The target is an HTH araC/xylS-type domain-containing protein from Opitutae bacterium.

Target sequence: MVGIIGTVRPYGDGELKWERDDEIGRAVSFIRKNFRKELAIADLIKVSRLNHRKLHRGFVELFGVAPMQFITRTRIEAACDDLLTTSKKLSDIAKENGFYDQSSFTQHFRRQMGITPLKYRKQKGFNYLNYFI

Starting minibinder sequence: PTPAERAILRQGRQVLANIRLAAYLLDEAIERALTRPGLSDEKAVEHIEHRVEDFRQFLEAQREGFLAYVRRELERARRQ

Predicted complex (target, then binder):
Amino acid sequence: MVGIIGTVRPYGDGELKWERDDEIGRAVSFIRKNFRKELAIADLIKVSRLNHRKLHRGFVELFGVAPMQFITRTRIEAACDDLLTTSKKLSDIAKENGFYDQSSFTQHFRRQMGITPLKYRKQKGFNYLNYFI
Amino acid sequence: PTPAERAILRQGRQVLANIRLAAYLLDEAIERALTRPGLSDEKAVEHIEHRVEDFRQFLEAQREGFLAYVRRELERARRQ
Repeated sequence: MVGIIGTVRPYGDGELKWERDDEIGRAVSFIRKNFRKELAIADLIKVSRLNHRKLHRGFVELFGVAPMQFITRTRIEAACDDLLTTSKKLSDIAKENGFYDQSSFTQHFRRQMGITPLKYRKQKGFNYLNYFI
Repeated sequence: PTPAERAILRQGRQVLANIRLAAYLLDEAIERALTRPGLSDEKAVEHIEHRVEDFRQFLEAQREGFLAYVRRELERARRQ
């Protein structure tokens, strides 16, 4: 079994990166470089050289989510980091992480995280005790 | 394999997929913390510690959920 993300190189000869040489690895690498921009499934089809069906199946088998869900999850996780490590406005965080606007960002964030971006920032992260009764 | 065994195997593969996604996202978070302009080393370490603890809690939730699922499927099969 190829590693879940591919090969990892030591820091000493470059940056540590998750890489795969296969079709899904090319799609993941493309998302990693481009998720902050407008990004379409057609772009992933092109770089992976898979059709839509095989691309979808590959992402579901490897990551349990569809390609668009993978992109959205990547954007949300980057936004979480911005929320905790900067004082940027929510509208700026949304735009910088590839969301159309703050409203769309808040909707996706709440769906994924169960709380609003503002609450996430205020409590400095996810509080498992408050989440589980 | 029996129906219960197939269900357990399918769920196990789903758990592994969830872990792969979480590992990918953790790697991204560590890289972002290490390369963020203006973030002190102390703050980067603090943030990485936070994200690693989130990953640990995620793994524990996956373990608990999967073992509970396995027990339920085996019990269901025994009652048939």

All structures and outcomes here come from computational prediction, not measurement, and real binding may differ.

## Design 1: Leu25 and Leu34

With isoleucine in place of Leu25 and tyrosine in place of Leu34, both in the binder's first helix, predicted binding is about the same. Isoleucine lies against the target's Arg73 and Glu77 as leucine does, and position 34 has no steady contact either way. The pose shifts somewhat, and the starting design remains the current lead.

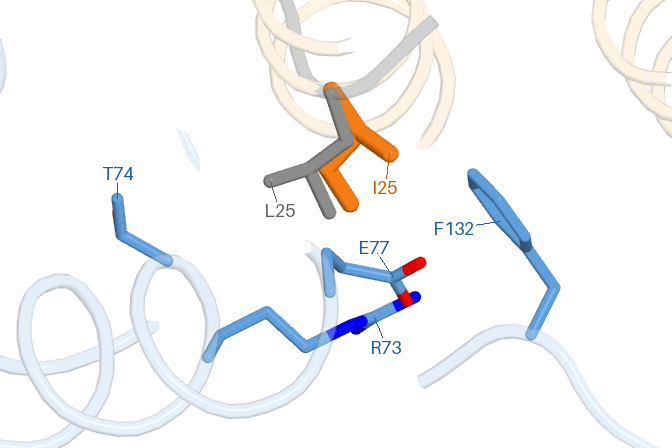
Isoleucine (orange) in place of Leu25 (gray), with target Arg73, Thr74, Glu77 and Phe132 in blue. Each close-up shows one of several predicted models, with close polar atoms joined by dashes; a bond that most other predictions lack is treated as absent in the text.

## Design 2: Ala17 and Arg51

Lysine in place of Ala17 and glycine in place of Arg51 are predicted to weaken binding greatly. Ala17, in the first helix, rests on the target's Phe63, whereas lysine lies against Glu61 and Gly64. Glycine gives up the salt bridges that Arg51 makes from the second helix to the target's Glu77 and Asp81. Either loss could be responsible.

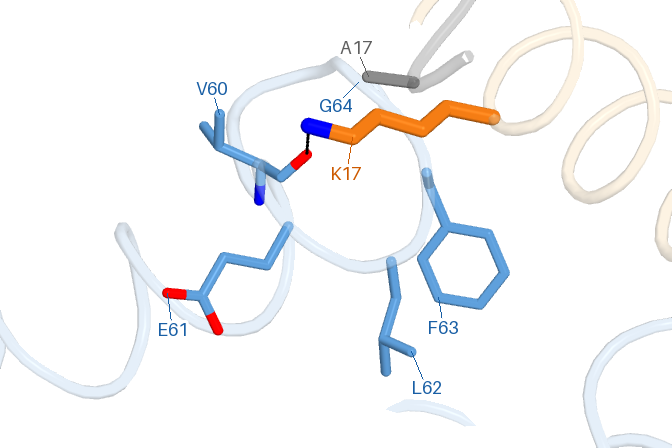
Lysine in place of Ala17, with target residues Val60 through Gly64.

## Design 3: Ala17 and Glu28

A design with phenylalanine in place of Ala17 and aspartate in place of Glu28 is predicted to bind far worse. It has no reliable pose, so only the old contacts guide us. A ring may not fit where alanine meets the target's Phe63, and the shorter aspartate may miss the salt bridge that Glu28 makes from the first helix to target Arg32.

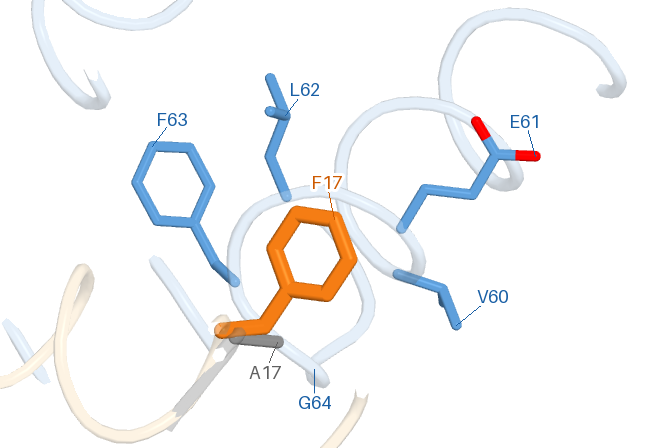
Phenylalanine in place of Ala17, overlaid on the earlier pose beside target Val60 through Gly64.

## Design 4: Arg20, Glu28 and Arg36

Alanine in place of Arg20, lysine in place of Glu28 and leucine in place of Arg36 together underperform severely in silico, leaving the binder's position uncertain. In the current lead, Arg20 on the first helix touches the target's Ile4, Leu62 and Phe63 and hydrogen-bonds to the Leu62 backbone. The binder's Arg36, in the loop, pairs with target Asp82. Both long side chains go, and lysine at 28 would face the target's Arg32 with a like charge.

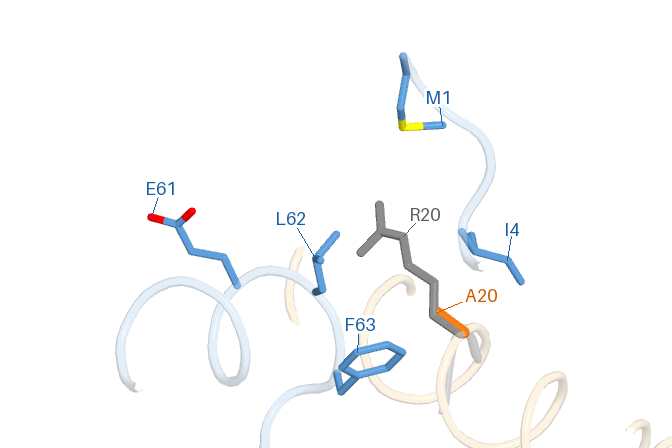
Alanine in place of Arg20, overlaid on the earlier pose with target Met1, Ile4 and Glu61 through Phe63.

## Design 5: Ala17 and Glu31

Proline in place of Ala17, with methionine in place of Glu31, is predicted to impair binding. Proline keeps the contact with the target's Phe63, but it tends to distort helices, and the pose shifts. Further along the same helix, methionine loses Glu31's salt bridge to target Arg32 and finds no steady partner.

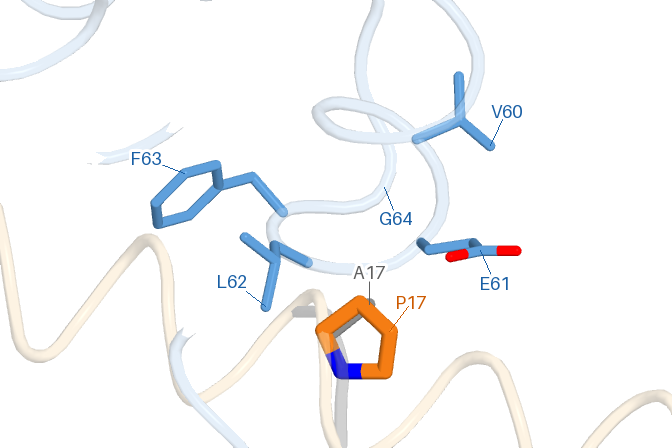
Proline in place of Ala17, alongside target Val60 through Gly64.

## Design 6: Leu25 and His50

The design carrying tyrosine in place of Leu25 and isoleucine in place of His50 underperforms in silico. Tyrosine keeps leucine's contacts and adds packing and hydrogen bonds with the target's Phe70 and Thr74. Isoleucine, in the second helix, stays on target Leu84 and also reaches Lys124. The binder's Glu31 loses its salt bridge, but the contacts offer no clear explanation, and a busier interface need not be a better one.

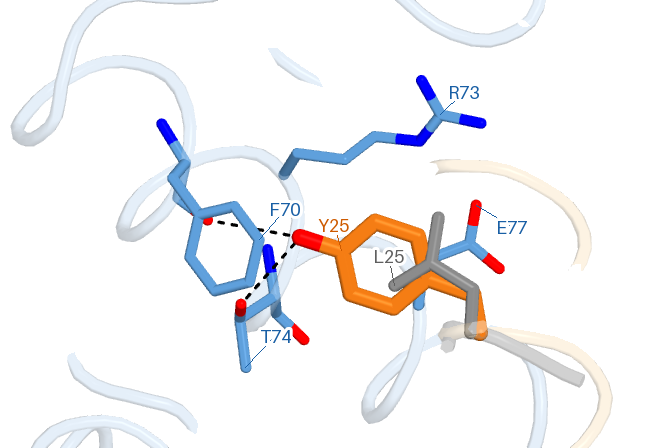
Tyrosine in place of Leu25, with target Phe70, Arg73, Thr74 and Glu77.

## Design 7: Ala17 and Glu31

With tyrosine in place of Ala17 and serine in place of Glu31, the binder is predicted to bind much worse. No dependable pose emerges, and serine could not reproduce the salt bridge to target Arg32. Lysine, phenylalanine and tyrosine at 17 all accompany large setbacks, which suggests little room beside the target's Phe63, although none is tested alone.

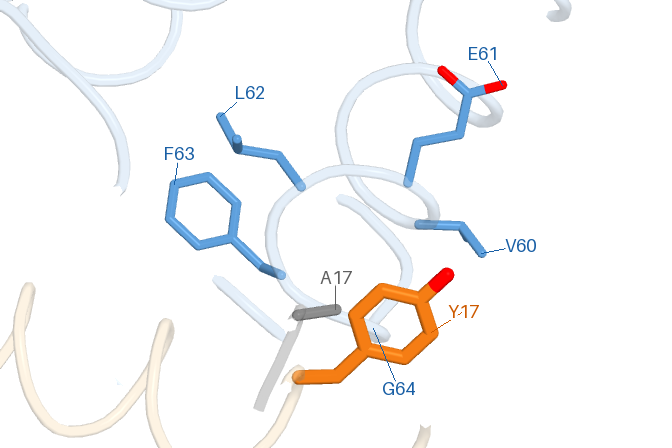
Tyrosine in place of Ala17, shown with target Val60 through Gly64.

## Design 8: Ala22 and Ala29

Glycine in place of Ala22 and serine in place of Ala29, both in the first helix, are predicted to improve binding. Ala29 only grazes the target's Asp81, while serine adds a hydroxyl that hydrogen-bonds to it at little cost in bulk. Position 22 has no steady contact before or after. The new bond is a plausible cause, though the replacements are not separated. Both carry forward in the current lead.

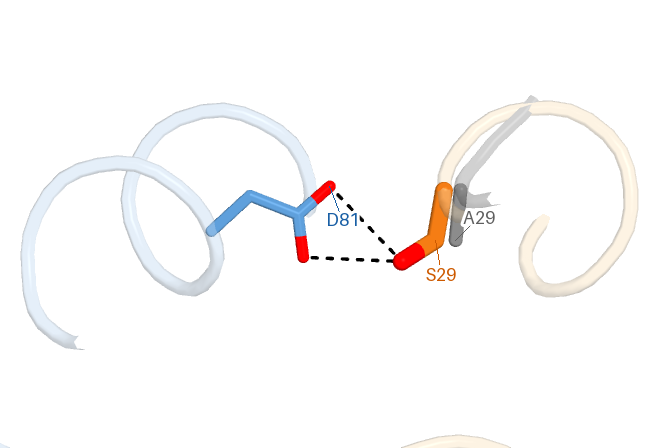
Serine in place of Ala29, with target Asp81.

## Design 9: Leu9 and Gln11

Arginine in place of Leu9 and methionine in place of Gln11 are predicted to strengthen binding. These positions lie early in the first helix, and neither touches the target steadily in this design or the previous one, so contacts do not account for the gain. The design becomes the current lead.

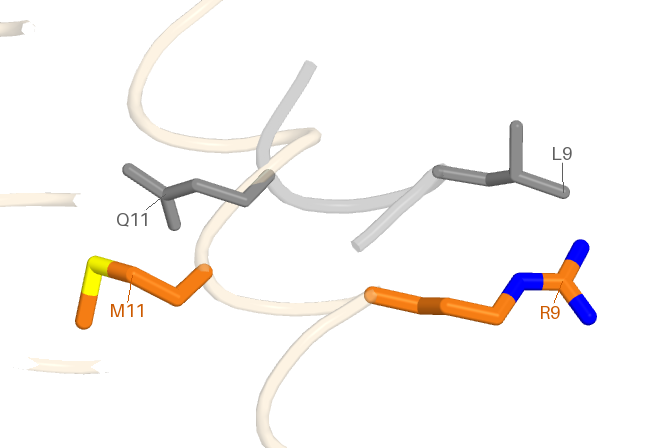
Arginine in place of Leu9 and methionine in place of Gln11, with no target residue close enough to draw.

## Design 10: Ala61 and Gly65

With valine in place of Ala61 and alanine in place of Gly65, the design is predicted to bind worse. The original residues, in the second helix, brush the target's Phe132, but neither larger replacement makes a steady contact. Small side chains may let the target's C-terminal tail approach more closely. The binder's Arg20 also loses a hydrogen bond to the backbone of target Glu61.

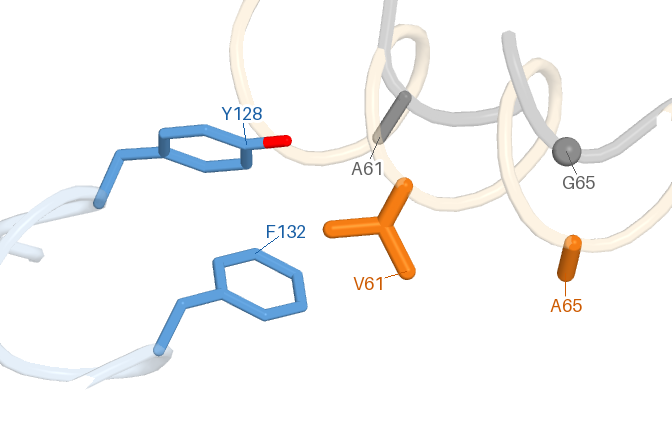
Valine in place of Ala61 and alanine in place of Gly65, with target Tyr128 and Phe132.

## Design 11: Gln14, Glu28 and Leu39

Glutamate in place of Gln14, methionine in place of Glu28 and tryptophan in place of Leu39 are together predicted to weaken binding. Position 14, in the first helix, exchanges a glancing contact with the target's Gly64 for one with Ile133, and loop position 39 stays on target Thr85. Methionine spreads across the target's Arg32, Thr74, Glu77 and Ala78 but cannot form a salt bridge. That loss may matter, even though the binder's Asp27 now pairs with the same arginine.

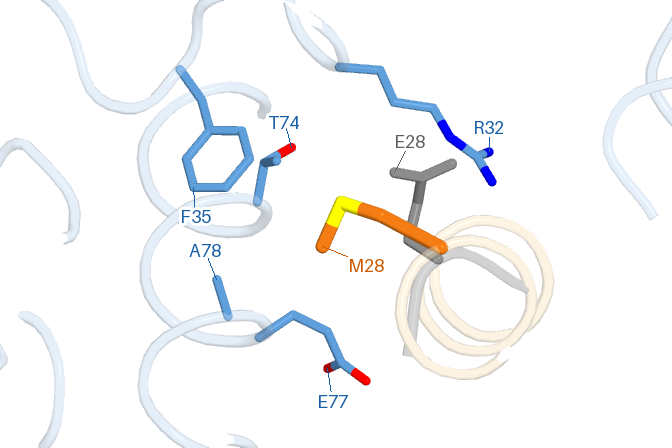
Methionine in place of Glu28, with target Arg32, Phe35, Thr74, Glu77 and Ala78.

## Design 12: Tyr24 and Arg51

Pairing methionine in place of Tyr24 with histidine in place of Arg51 is predicted to impair binding severely. The binder can no longer be placed with confidence. In the current lead, Tyr24 extends from the first helix to the target's Trp18, Val28, Arg32 and Phe70, a patch that flexible methionine may fill poorly. Histidine, short and mostly neutral, is unlikely to bridge the target's Glu77 and Asp81 as arginine does.

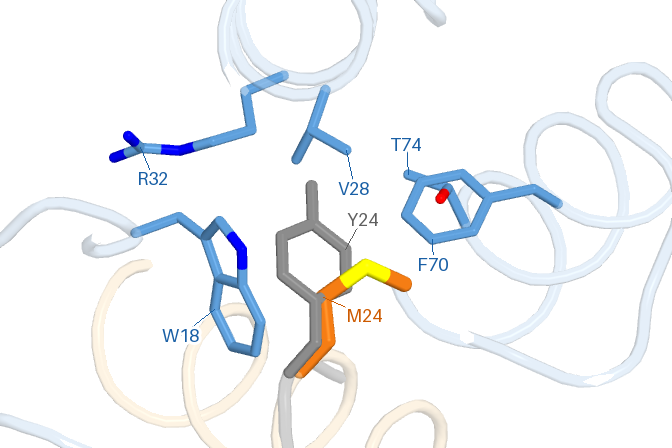
Methionine in place of Tyr24, overlaid on the earlier pose with target Trp18, Val28, Arg32, Phe70 and Thr74.

## Design 13: Lys43, Glu64 and Leu74

A design with glutamine in place of Lys43, alanine in place of Glu64 and arginine in place of Leu74 outperforms the current lead in silico. None of these second-helix positions has a steady target contact before or after. Elsewhere, the binder's His50 gains contact with target Leu84, and its Tyr24 leaves target Trp18. Any benefit is presumably indirect. All three replacements carry forward.

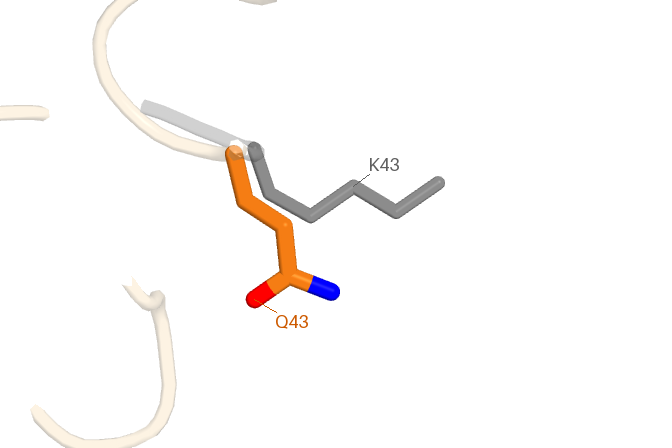
Glutamine in place of Lys43, with no target residue near enough to show.

## Design 14: Glu28 and Gln57

With proline in place of Glu28 and phenylalanine in place of Gln57, the design is predicted to bind far worse. Proline still touches the target's Arg32 but loses the salt bridge and may kink the helix. Gln57, in the second helix, lies against target Tyr128 and Leu129 and hydrogen-bonds to the Tyr128 backbone, whereas phenylalanine keeps only the packing with Tyr128. The binder's Met11 and Val15, which touch target Phe132 in the current lead, also lose that contact.

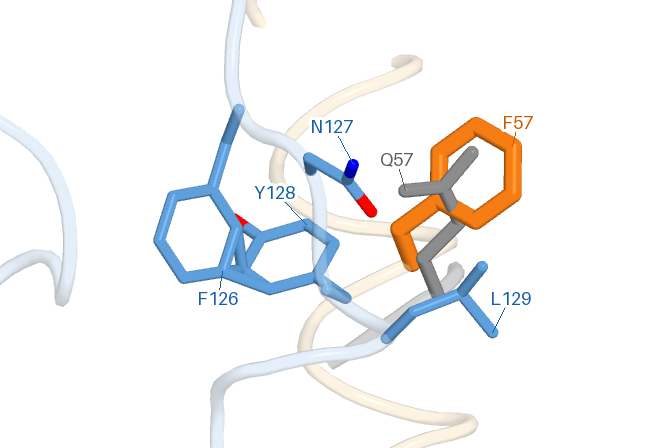
Phenylalanine in place of Gln57, with target Phe126 through Leu129.

## Design 15: Asp27, Arg51 and Val52

Valine in place of Asp27, glutamine in place of Arg51 and threonine in place of Val52 underperform by a wide margin in silico. No convincing pose is found. Valine's side chain cannot make Asp27's hydrogen bond from the first helix to the backbone of target Met1, while Val52 has no steady contact to lose. Glutamine, like glycine and histidine earlier, probably lacks the charge needed opposite the target's Glu77 and Asp81.

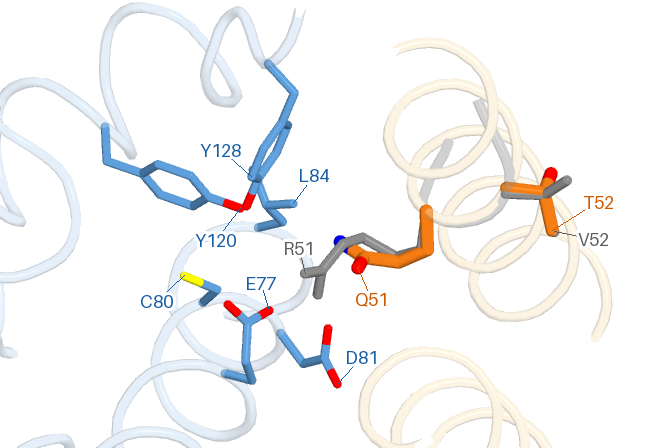
Glutamine in place of Arg51 and threonine in place of Val52, overlaid on the earlier pose with target Glu77, Cys80, Asp81, Leu84, Tyr120 and Tyr128.

## Design 16: Arg32 and Gln57

Leucine in place of the binder's Arg32 and aspartate in place of Gln57 are predicted to weaken binding sharply. Leucine, in the first helix, stays on the target's Ala78 and ends a like-charge encounter with target Arg36, but it touches Asp81 without arginine's salt bridge. Aspartate loses all of Gln57's contacts with the target's tail. Both losses may contribute.

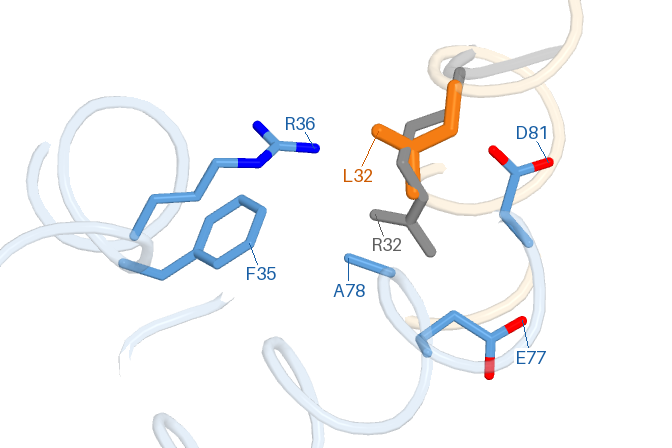
Leucine in place of the binder's Arg32, with target Phe35, Arg36, Glu77, Ala78 and Asp81.

## What the predictions favor

The best design overall is design 13, which is predicted to bind far better than the start, with a confidently modelled interface. It carries Arg9, Met11, Gly22, Ser29, Gln43, Ala64 and Arg74.

Final sequence: PTPAERAIRRMGRQVLANIRLGAYLLDESIERALTRPGLSDEQAVEHIEHRVEDFRQFLEAQRAGFLAYVRRERERARRQ

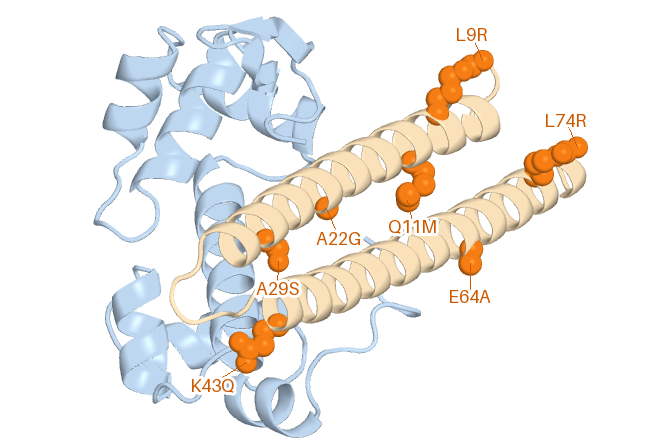
The final complex, with the target pale blue, the binder pale orange and side chains that differ from the start as orange spheres.

Every design changes several residues at once, so preferences at single positions are inferences. The predictions favor positive charge against the target's Glu77, Asp81 and Asp82, supplied by binder arginines at 32, 36 and 51, with Ser29 and His47 hydrogen-bonding to Asp81. Opposite the target's Arg32, they favor glutamate at binder position 28.

The target's hydrophobic patch around Phe63 and Phe70 appears to suit a small residue at binder position 17, leucine at 21 and an aromatic ring at 24. Beside these sit an aliphatic side chain at 25 and an arginine at 20 that reaches the target backbone. The target's tail, from Tyr128 to Ile133, is met by the binder's nonpolar Met11, Val15 and Phe58, and seems to prefer glutamine's hydrogen bond at 57 and small residues at 61 and 65.

The predictions argue against bulk at 17, proline within the first helix, and trading salt bridges or backbone hydrogen bonds for extra packing. The gains all come from designs that leave those contact residues in place and change positions at the edge of the interface or beyond it.